The target is a UPF0147 family protein from a Candidatus Woesearchaeota archaeon.

Target sequence: MTEKEGVNNEAEKLNEIVDALSAINNDPAVPKSVREKVKNSIETLNQENLDLAVKINKSLQELEEITENQGIPAYTKTQIWGAVSLLESVPVEQ

Starting minibinder: NDDDEDDEEVWEIIEQIAATLERIDELLRGNRRRVRKYLRRLILMDLKETAEEAKRETRDREARVALDELLFMIDYLLEIIRRDERN

A model of the two together, with the target as the first chain:
């Protein structure tokens, strides 16, 4: 019997986000500079000493900056925007 | 052949845009619909440009129909954001 179906666990949402970012980081079609910056966001989300809201907002800023770079393939930008939408879906109120 | 490979990439783009639009739609229906409105507009405008380019590049009629549906949804969500800017 499930008791949490309608409300996502913050940890499950973070895992989903890290999985999405890891897919980008592991994709050889993604430019290396993008993969390195995505790795920074994964590290931010995994830091134990940062509040959830700080992790989310910092990662959002980092990913938005990546999309400002020229030469990013359309598929890569779409993957990044998918991760951004997941980050925005995390409830940051306590 | 080459066109077939491009069509598979277009379907992957369609899937990613659809998932992102569903999440933005949920955000715009909730109590956080005004949080970071500029970022959501930026996302929607970029997805629109991407969908338009994909539509120009694909010869797959089903993909073109799906892209038209996504473009309609994008315009709908942009209008919701525009109404929020008025008050």
């Amino acid at each position: 019997m499930t008791e949490k179906e309608g409300v996502n666990n913050e940890a499950e949402k973070l895992n989903e986000i890290v999985d999405a970012l890891s897919a980008i980081n592991n994709d050889p079609a993604v430019p290396k500079s993008v993969r390195e910056k995505v790795k920074n966001s994964i590290e931010t989300l995994n830091q134990e000493n940062l509040d959830l809201a700080v992790k989310i907002n910092k990662s959002l800023q980092e990913l938005e900056e990546i999309t400002e770079n020229q030469g990013i393939p359309a598929y890569t930008k779409t993957q990044i925007w998918g991760a951004v939408s997941l980050l925005e879906s995390v409830p940051v109120e306590q | 052949n080459d066109d077939d490979e491009d069509d598979e990439e277009v379907w992957e783009i369609i899937e990613q845009i659809a998932a992102t639009l569903e999440r933005i739609d949920e955000l715009l229906r909730g109590n956080r619909r005004r949080v970071r409105k500029y970022l959501r507009r930026l996302i929607l405008m970029d997805l629109k440009e991407t969908a338009e380019e994909a539509k120009r590049e694909t010869r797959d009629r089903e993909a073109r129909v799906a892209l038209d549906e996504l473009l309609f949804m994008i315009d709908y969500l942009l209008e919701i954001i525009r109404r929020d800017e008025r008050n």

Every structure here is computed, and each binding verdict rests on a predicted interface rather than a measurement.

## Variant 1

What happens when Thr50, in the binder's second helix, changes to Asn?

Result: The change is predicted to be neutral. Both small polar side chains rest against target Ala74, and the starting design remains the incumbent.

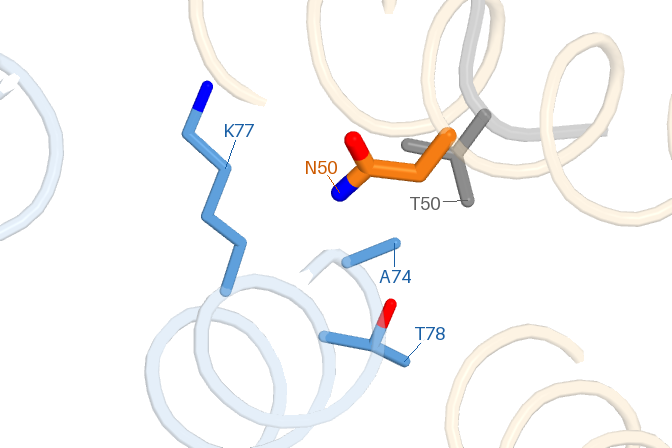
Thr50 to Asn near target Ala74, Lys77 and Thr78, with the old side chain gray, the new one orange and target residues blue. Throughout, dashed lines are the polar contacts of just the one model drawn; some don't hold up in repeat predictions, and the text doesn't count them.

## Variant 2

How does Leu42 to Lys, in the same helix, fare?

Result: It is computed to be favorable and becomes the incumbent. Leucine only packs against target Trp81. Lysine keeps that contact, while its charged tip adds a hydrogen bond to target Thr67 and a salt bridge to target Glu68, which may explain the gain in this setting.

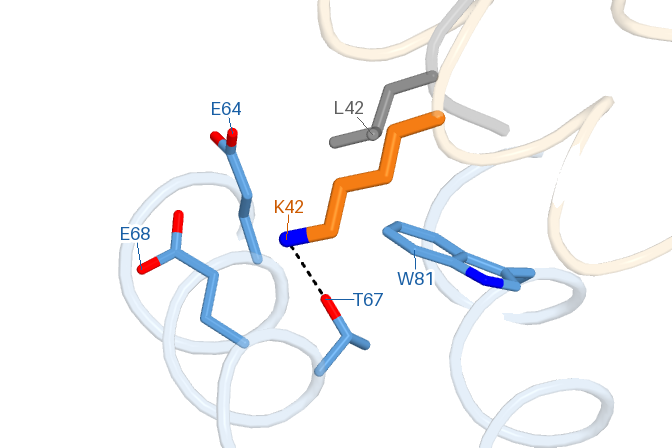
Leu42 to Lys near target Glu64, Thr67, Glu68 and Trp81.

## Variant 3

What about Gln16 to Asn in the first helix, with Arg40 to Ile in the second?

Result: The pair is predicted to be beneficial, and both changes are kept. Gln16 only grazes the target, whereas the shorter Asn packs against target Thr78 and hydrogen-bonds to it. Ile40 gives up a salt bridge to target Glu88, but binder Arg36 gains packing and a backbone hydrogen bond there. Neither change can be credited alone.

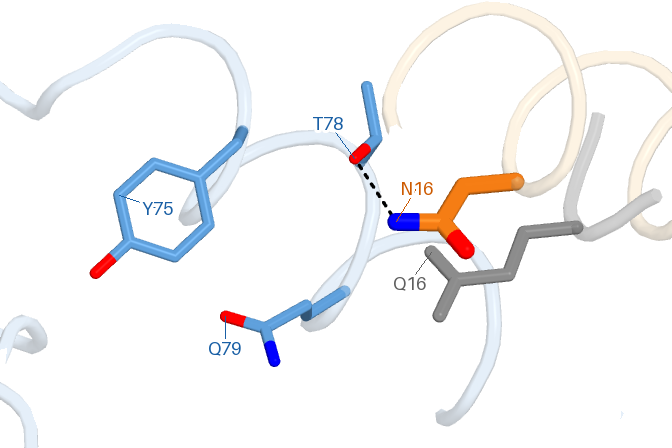
Gln16 to Asn near target Tyr75, Thr78 and Gln79.

## Variant 4

What follows from Arg34 to Asp, in the loop between those helices, plus Thr50 to Ile?

Result: This combination is predicted to be advantageous and takes over as incumbent. Position 34 makes little contact either way. Ile50 extends the packing from target Ala74 to Lys77 and Thr78, whose carbon-rich portions plausibly suit a hydrophobic neighbor. Binder Arg32 also gains hydrogen bonds to the target backbone at Glu88 and Ser89, so either change could contribute.

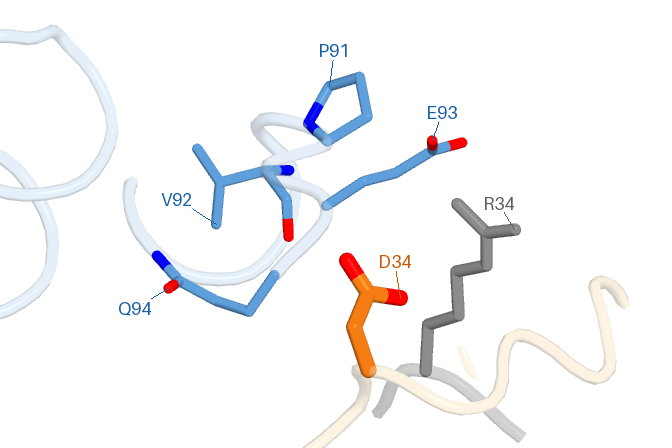
Arg34 to Asp near target Pro91, Val92, Glu93 and Gln94.

## Variant 5

How do Leu39 to Phe and Leu47 to Ile, both in the second helix, compare?

Result: They are computed to be strongly unfavorable, and both leucines stay. Position 39 still meets target Glu64, Trp81 and Val84, and position 47 still meets Trp81. Binder Arg36 loses its backbone hydrogen bond to target Glu88, but the contacts hardly explain so large a drop. The altered shapes may fit poorly.

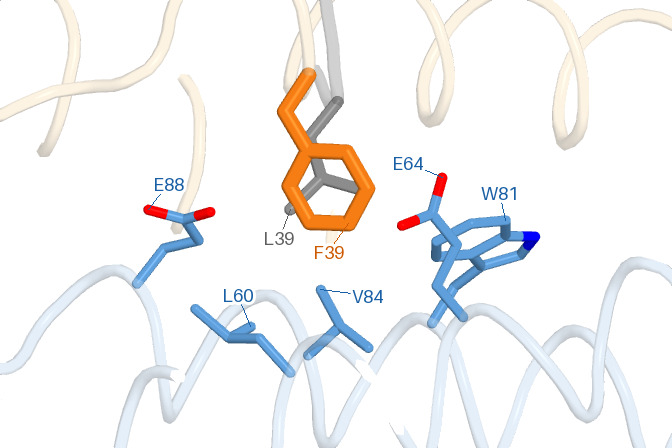
Leu39 to Phe near target Leu60, Glu64, Trp81, Val84 and Glu88.

## Variant 6

What does Leu27 to Thr, in the first helix, do alongside Ile50 to Tyr?

Result: Predicted to be damaging, the pair is dropped. Thr27 scarcely reaches target Glu88 and Ser89, where leucine packs. Tyr50 hydrogen-bonds to the backbone of target Tyr75 but loses Lys77. Binder Asn16 and Ile17 also lose contacts with target Thr78, suggesting that the large ring may disturb this patch.

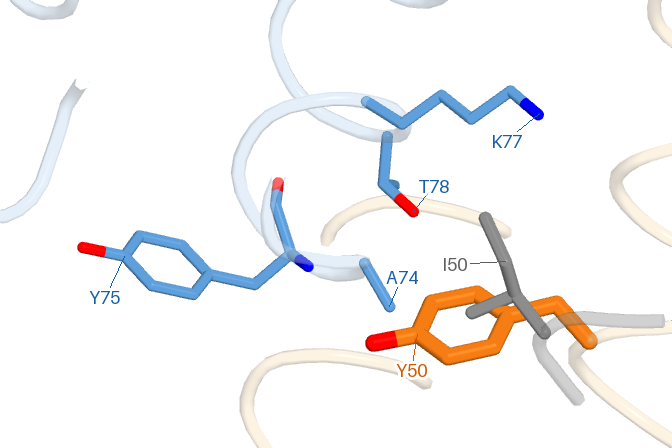
Ile50 to Tyr near target Ala74, Tyr75, Lys77 and Thr78.

## Variant 7

What if Arg23, in the first helix, changes to Thr?

Result: The change is predicted to be tolerated, without displacing the incumbent. Threonine keeps the packing against target Ser85 and Leu86. Arginine's hydrogen bond to Ser85 is lost, apparently at little cost.

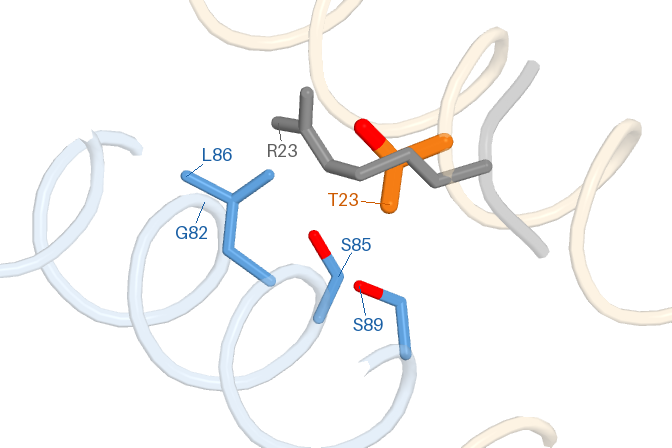
Arg23 to Thr near target Gly82, Ser85, Leu86 and Ser89.

## Variant 8

What comes of Glu12 to Gly in the first helix and Ile43 to Gly in the second?

Result: Together they are computed to be favorable, giving a new incumbent. Position 12 largely loses its contact with target Tyr75, as does position 43 with target Trp81. Meanwhile, binder Asp34 gains packing against target Val92, binder Arg36 against target Leu60, and binder Tyr38 hydrogen-bonds to target Glu64. Glycine usually destabilizes helices, but removing bulk here may let the partners settle together differently.

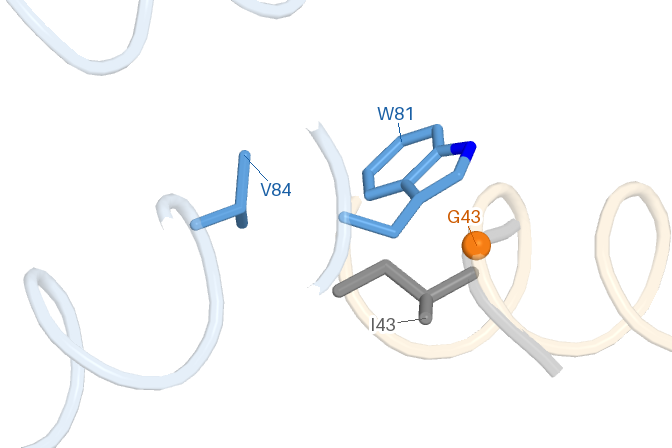
Ile43 to Gly near target Trp81 and Val84.

## Variant 9

How does the loop change Arg36 to Tyr fare with Gly43 to Arg?

Result: The variant is predicted to be severely deleterious and is discarded. Tyr36 keeps the packing but loses the hydrogen bonds to target Asn57 and Glu88. Arg43 packs against target Trp81, hydrogen-bonds to Ser85 and forms a salt bridge with Glu88, yet binder Thr20, Arg23 and Leu27 all lose contacts. Crowding at position 43, the lost loop bonds, or both could be responsible.

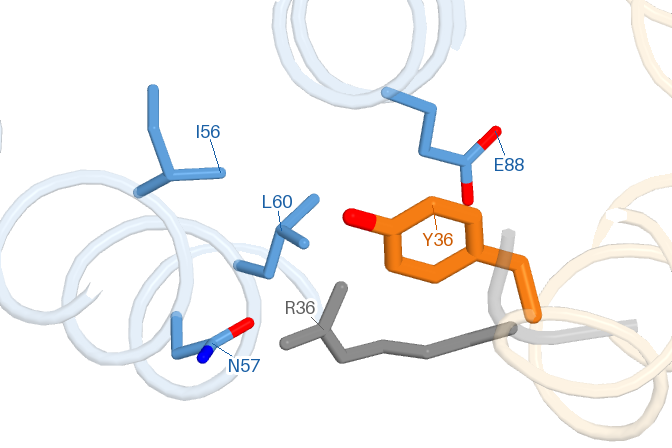
Arg36 to Tyr near target Ile56, Asn57, Leu60 and Glu88.

## Variant 10

What does Leu27 to Thr do by itself?

Result: Alone, it is predicted to be neutral, and Leu27 stays. Packing against target Glu88 and Ser89 fades, while binder Arg23 gains a hydrogen bond to the backbone of target Gly82. This points to Tyr50 as the likelier problem in variant 6, although the incumbent has since changed.

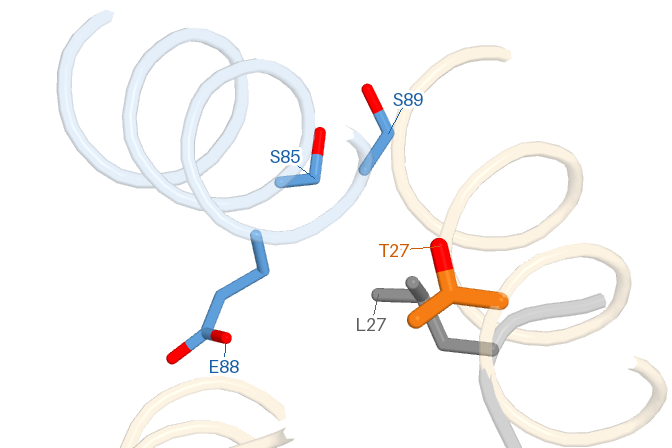
Leu27 to Thr near target Ser85, Glu88 and Ser89.

## Variant 11

What about Tyr38 to Arg in the second helix, with Leu70 to Ala in the third?

Result: Computed to be neither favorable nor unfavorable, they leave the incumbent in place. A salt bridge replaces the hydrogen bond to target Glu64, which seems to accept either partner. Position 70 has no lasting target contact either way.

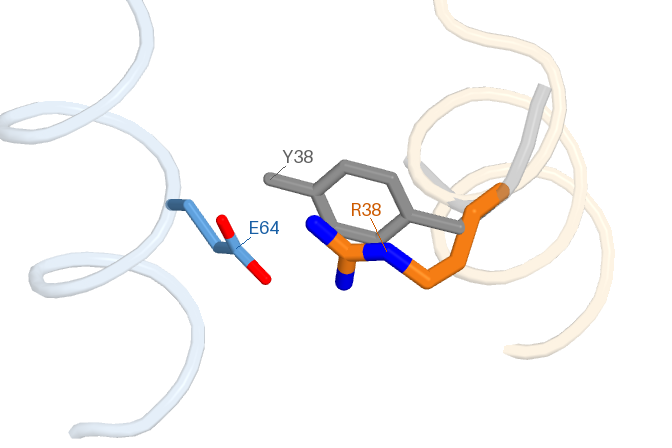
Tyr38 to Arg near target Glu64.

## Variant 12

What is the effect of binder Glu57 to Lys in the second helix and Val65 to Arg in the third?

Result: Both together are predicted to be tolerated, with no gain, and are not kept. Neither position steadily touches the target before or after, which probably explains why the added positive charge matters little.

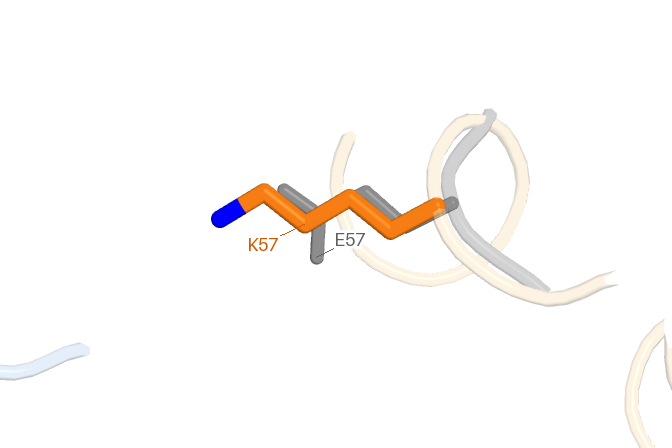
Binder Glu57 to Lys, with no target residue close enough to draw.

## Variant 13

What happens with Asn16 to Gln and Leu39 to Thr?

Result: This pairing is computed to be unfavorable, so the incumbent stands. Gln16 shifts its packing and hydrogen bond from target Thr78 to Tyr75. The small, polar Thr39 loses leucine's packing against target Leu60, Glu64, Trp81 and Val84, and binder Tyr38 loses its bond to target Glu64. Underfilling this largely hydrophobic patch is a plausible cause, though the changes are not separated.

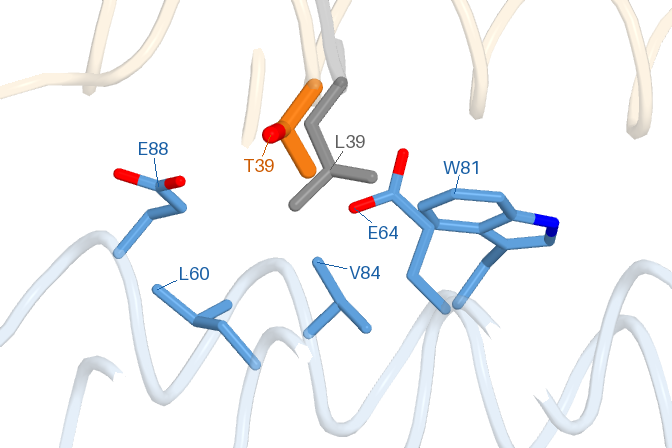
Leu39 to Thr near target Leu60, Glu64, Trp81, Val84 and Glu88.

## Variant 14

How do Arg36 to Lys and Lys42 to Val compare?

Result: Their joint effect is predicted to be neutral, and neither is adopted. Lys36 preserves the hydrogen bonds to target Asn57 and Glu88. Val42 still packs against target Trp81 but forfeits salt bridges to Glu64 and Glu68. Despite the earlier gain from Lys42, its charge appears dispensable in this combination.

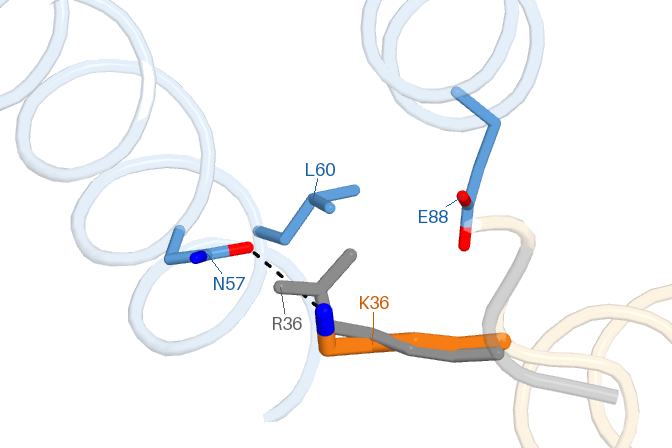
Arg36 to Lys near target Asn57, Leu60 and Glu88.

## Variant 15

What follows from Ile13 to Leu, in the first helix, plus Ile50 to Gln?

Result: The pair is predicted to be deleterious and is set aside. Leu13 keeps target Thr78 but loses Tyr75, and polar Gln50 retains only target Ala74. Binder Asn16 loses its hydrogen bond to target Thr78, and binder Asp46 its salt bridge to target Lys77. Either change may loosen this patch.

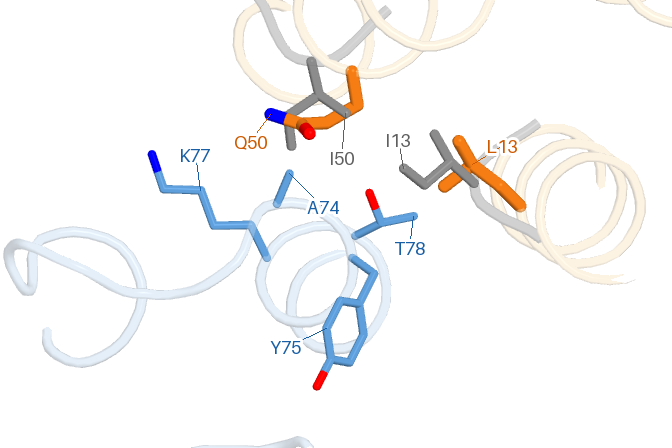
Ile50 to Gln and Ile13 to Leu near target Ala74, Tyr75, Lys77 and Thr78.

## Variant 16

What if binder Glu79, in the third helix, changes to Arg?

Result: The charge reversal is predicted to be neutral and is not kept. Neither side chain makes sustained contact with the target.

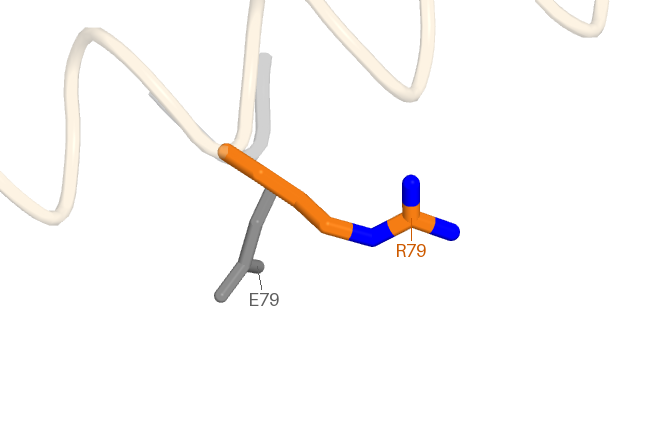
Binder Glu79 to Arg, with no target residue close enough to draw.

## What does this target want?

The best design is variant 8, predicted to be far more favorable than the start, with a confidently modelled interface. It carries Glu12 to Gly, Gln16 to Asn, Arg34 to Asp, Arg40 to Ile, Leu42 to Lys, Ile43 to Gly and Thr50 to Ile.

Final sequence: NDDDEDDEEVWGIIENIAATLERIDELLRGNRRDVRKYLIRKGLMDLKEIAEEAKRETRDREARVALDELLFMIDYLLEIIRRDERN

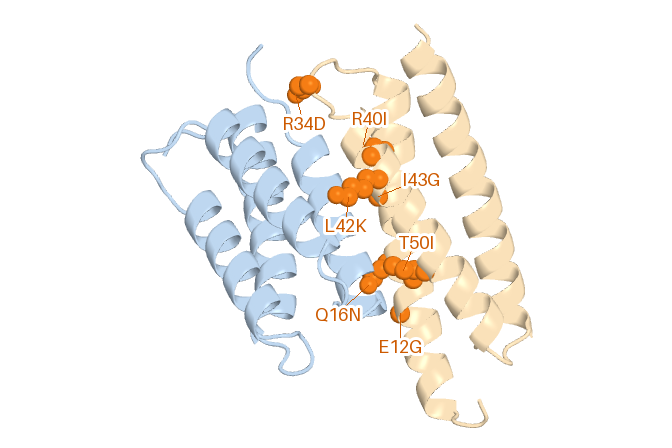
The final complex, with the target pale blue, the binder pale orange and side chains that differ from the start as orange spheres.

The predictions favor medium-sized hydrophobic side chains around target Trp81 and Thr78: binder Leu39, Leu47, Ile13 and Ile50, with little bulk at position 43. Polar contacts surround them. Binder Asn16 bonds to target Thr78, binder Asp46 to target Lys77 and Trp81, and Arg or Lys at binder position 36 to target Asn57. Binder Arg32 and Asp34 engage the target backbone at Glu88 and Val92. Binder Lys42 complements target Glu64 and Glu68, though its charge is not always needed.

Binder positions 23, 27 and 38 appear more forgiving, and changes away from the interface bring no predicted gain. The predictions disfavor variants with Phe or Thr at 39, Tyr or Gln at 50, or Tyr36 with Arg43, although each warning comes from paired changes.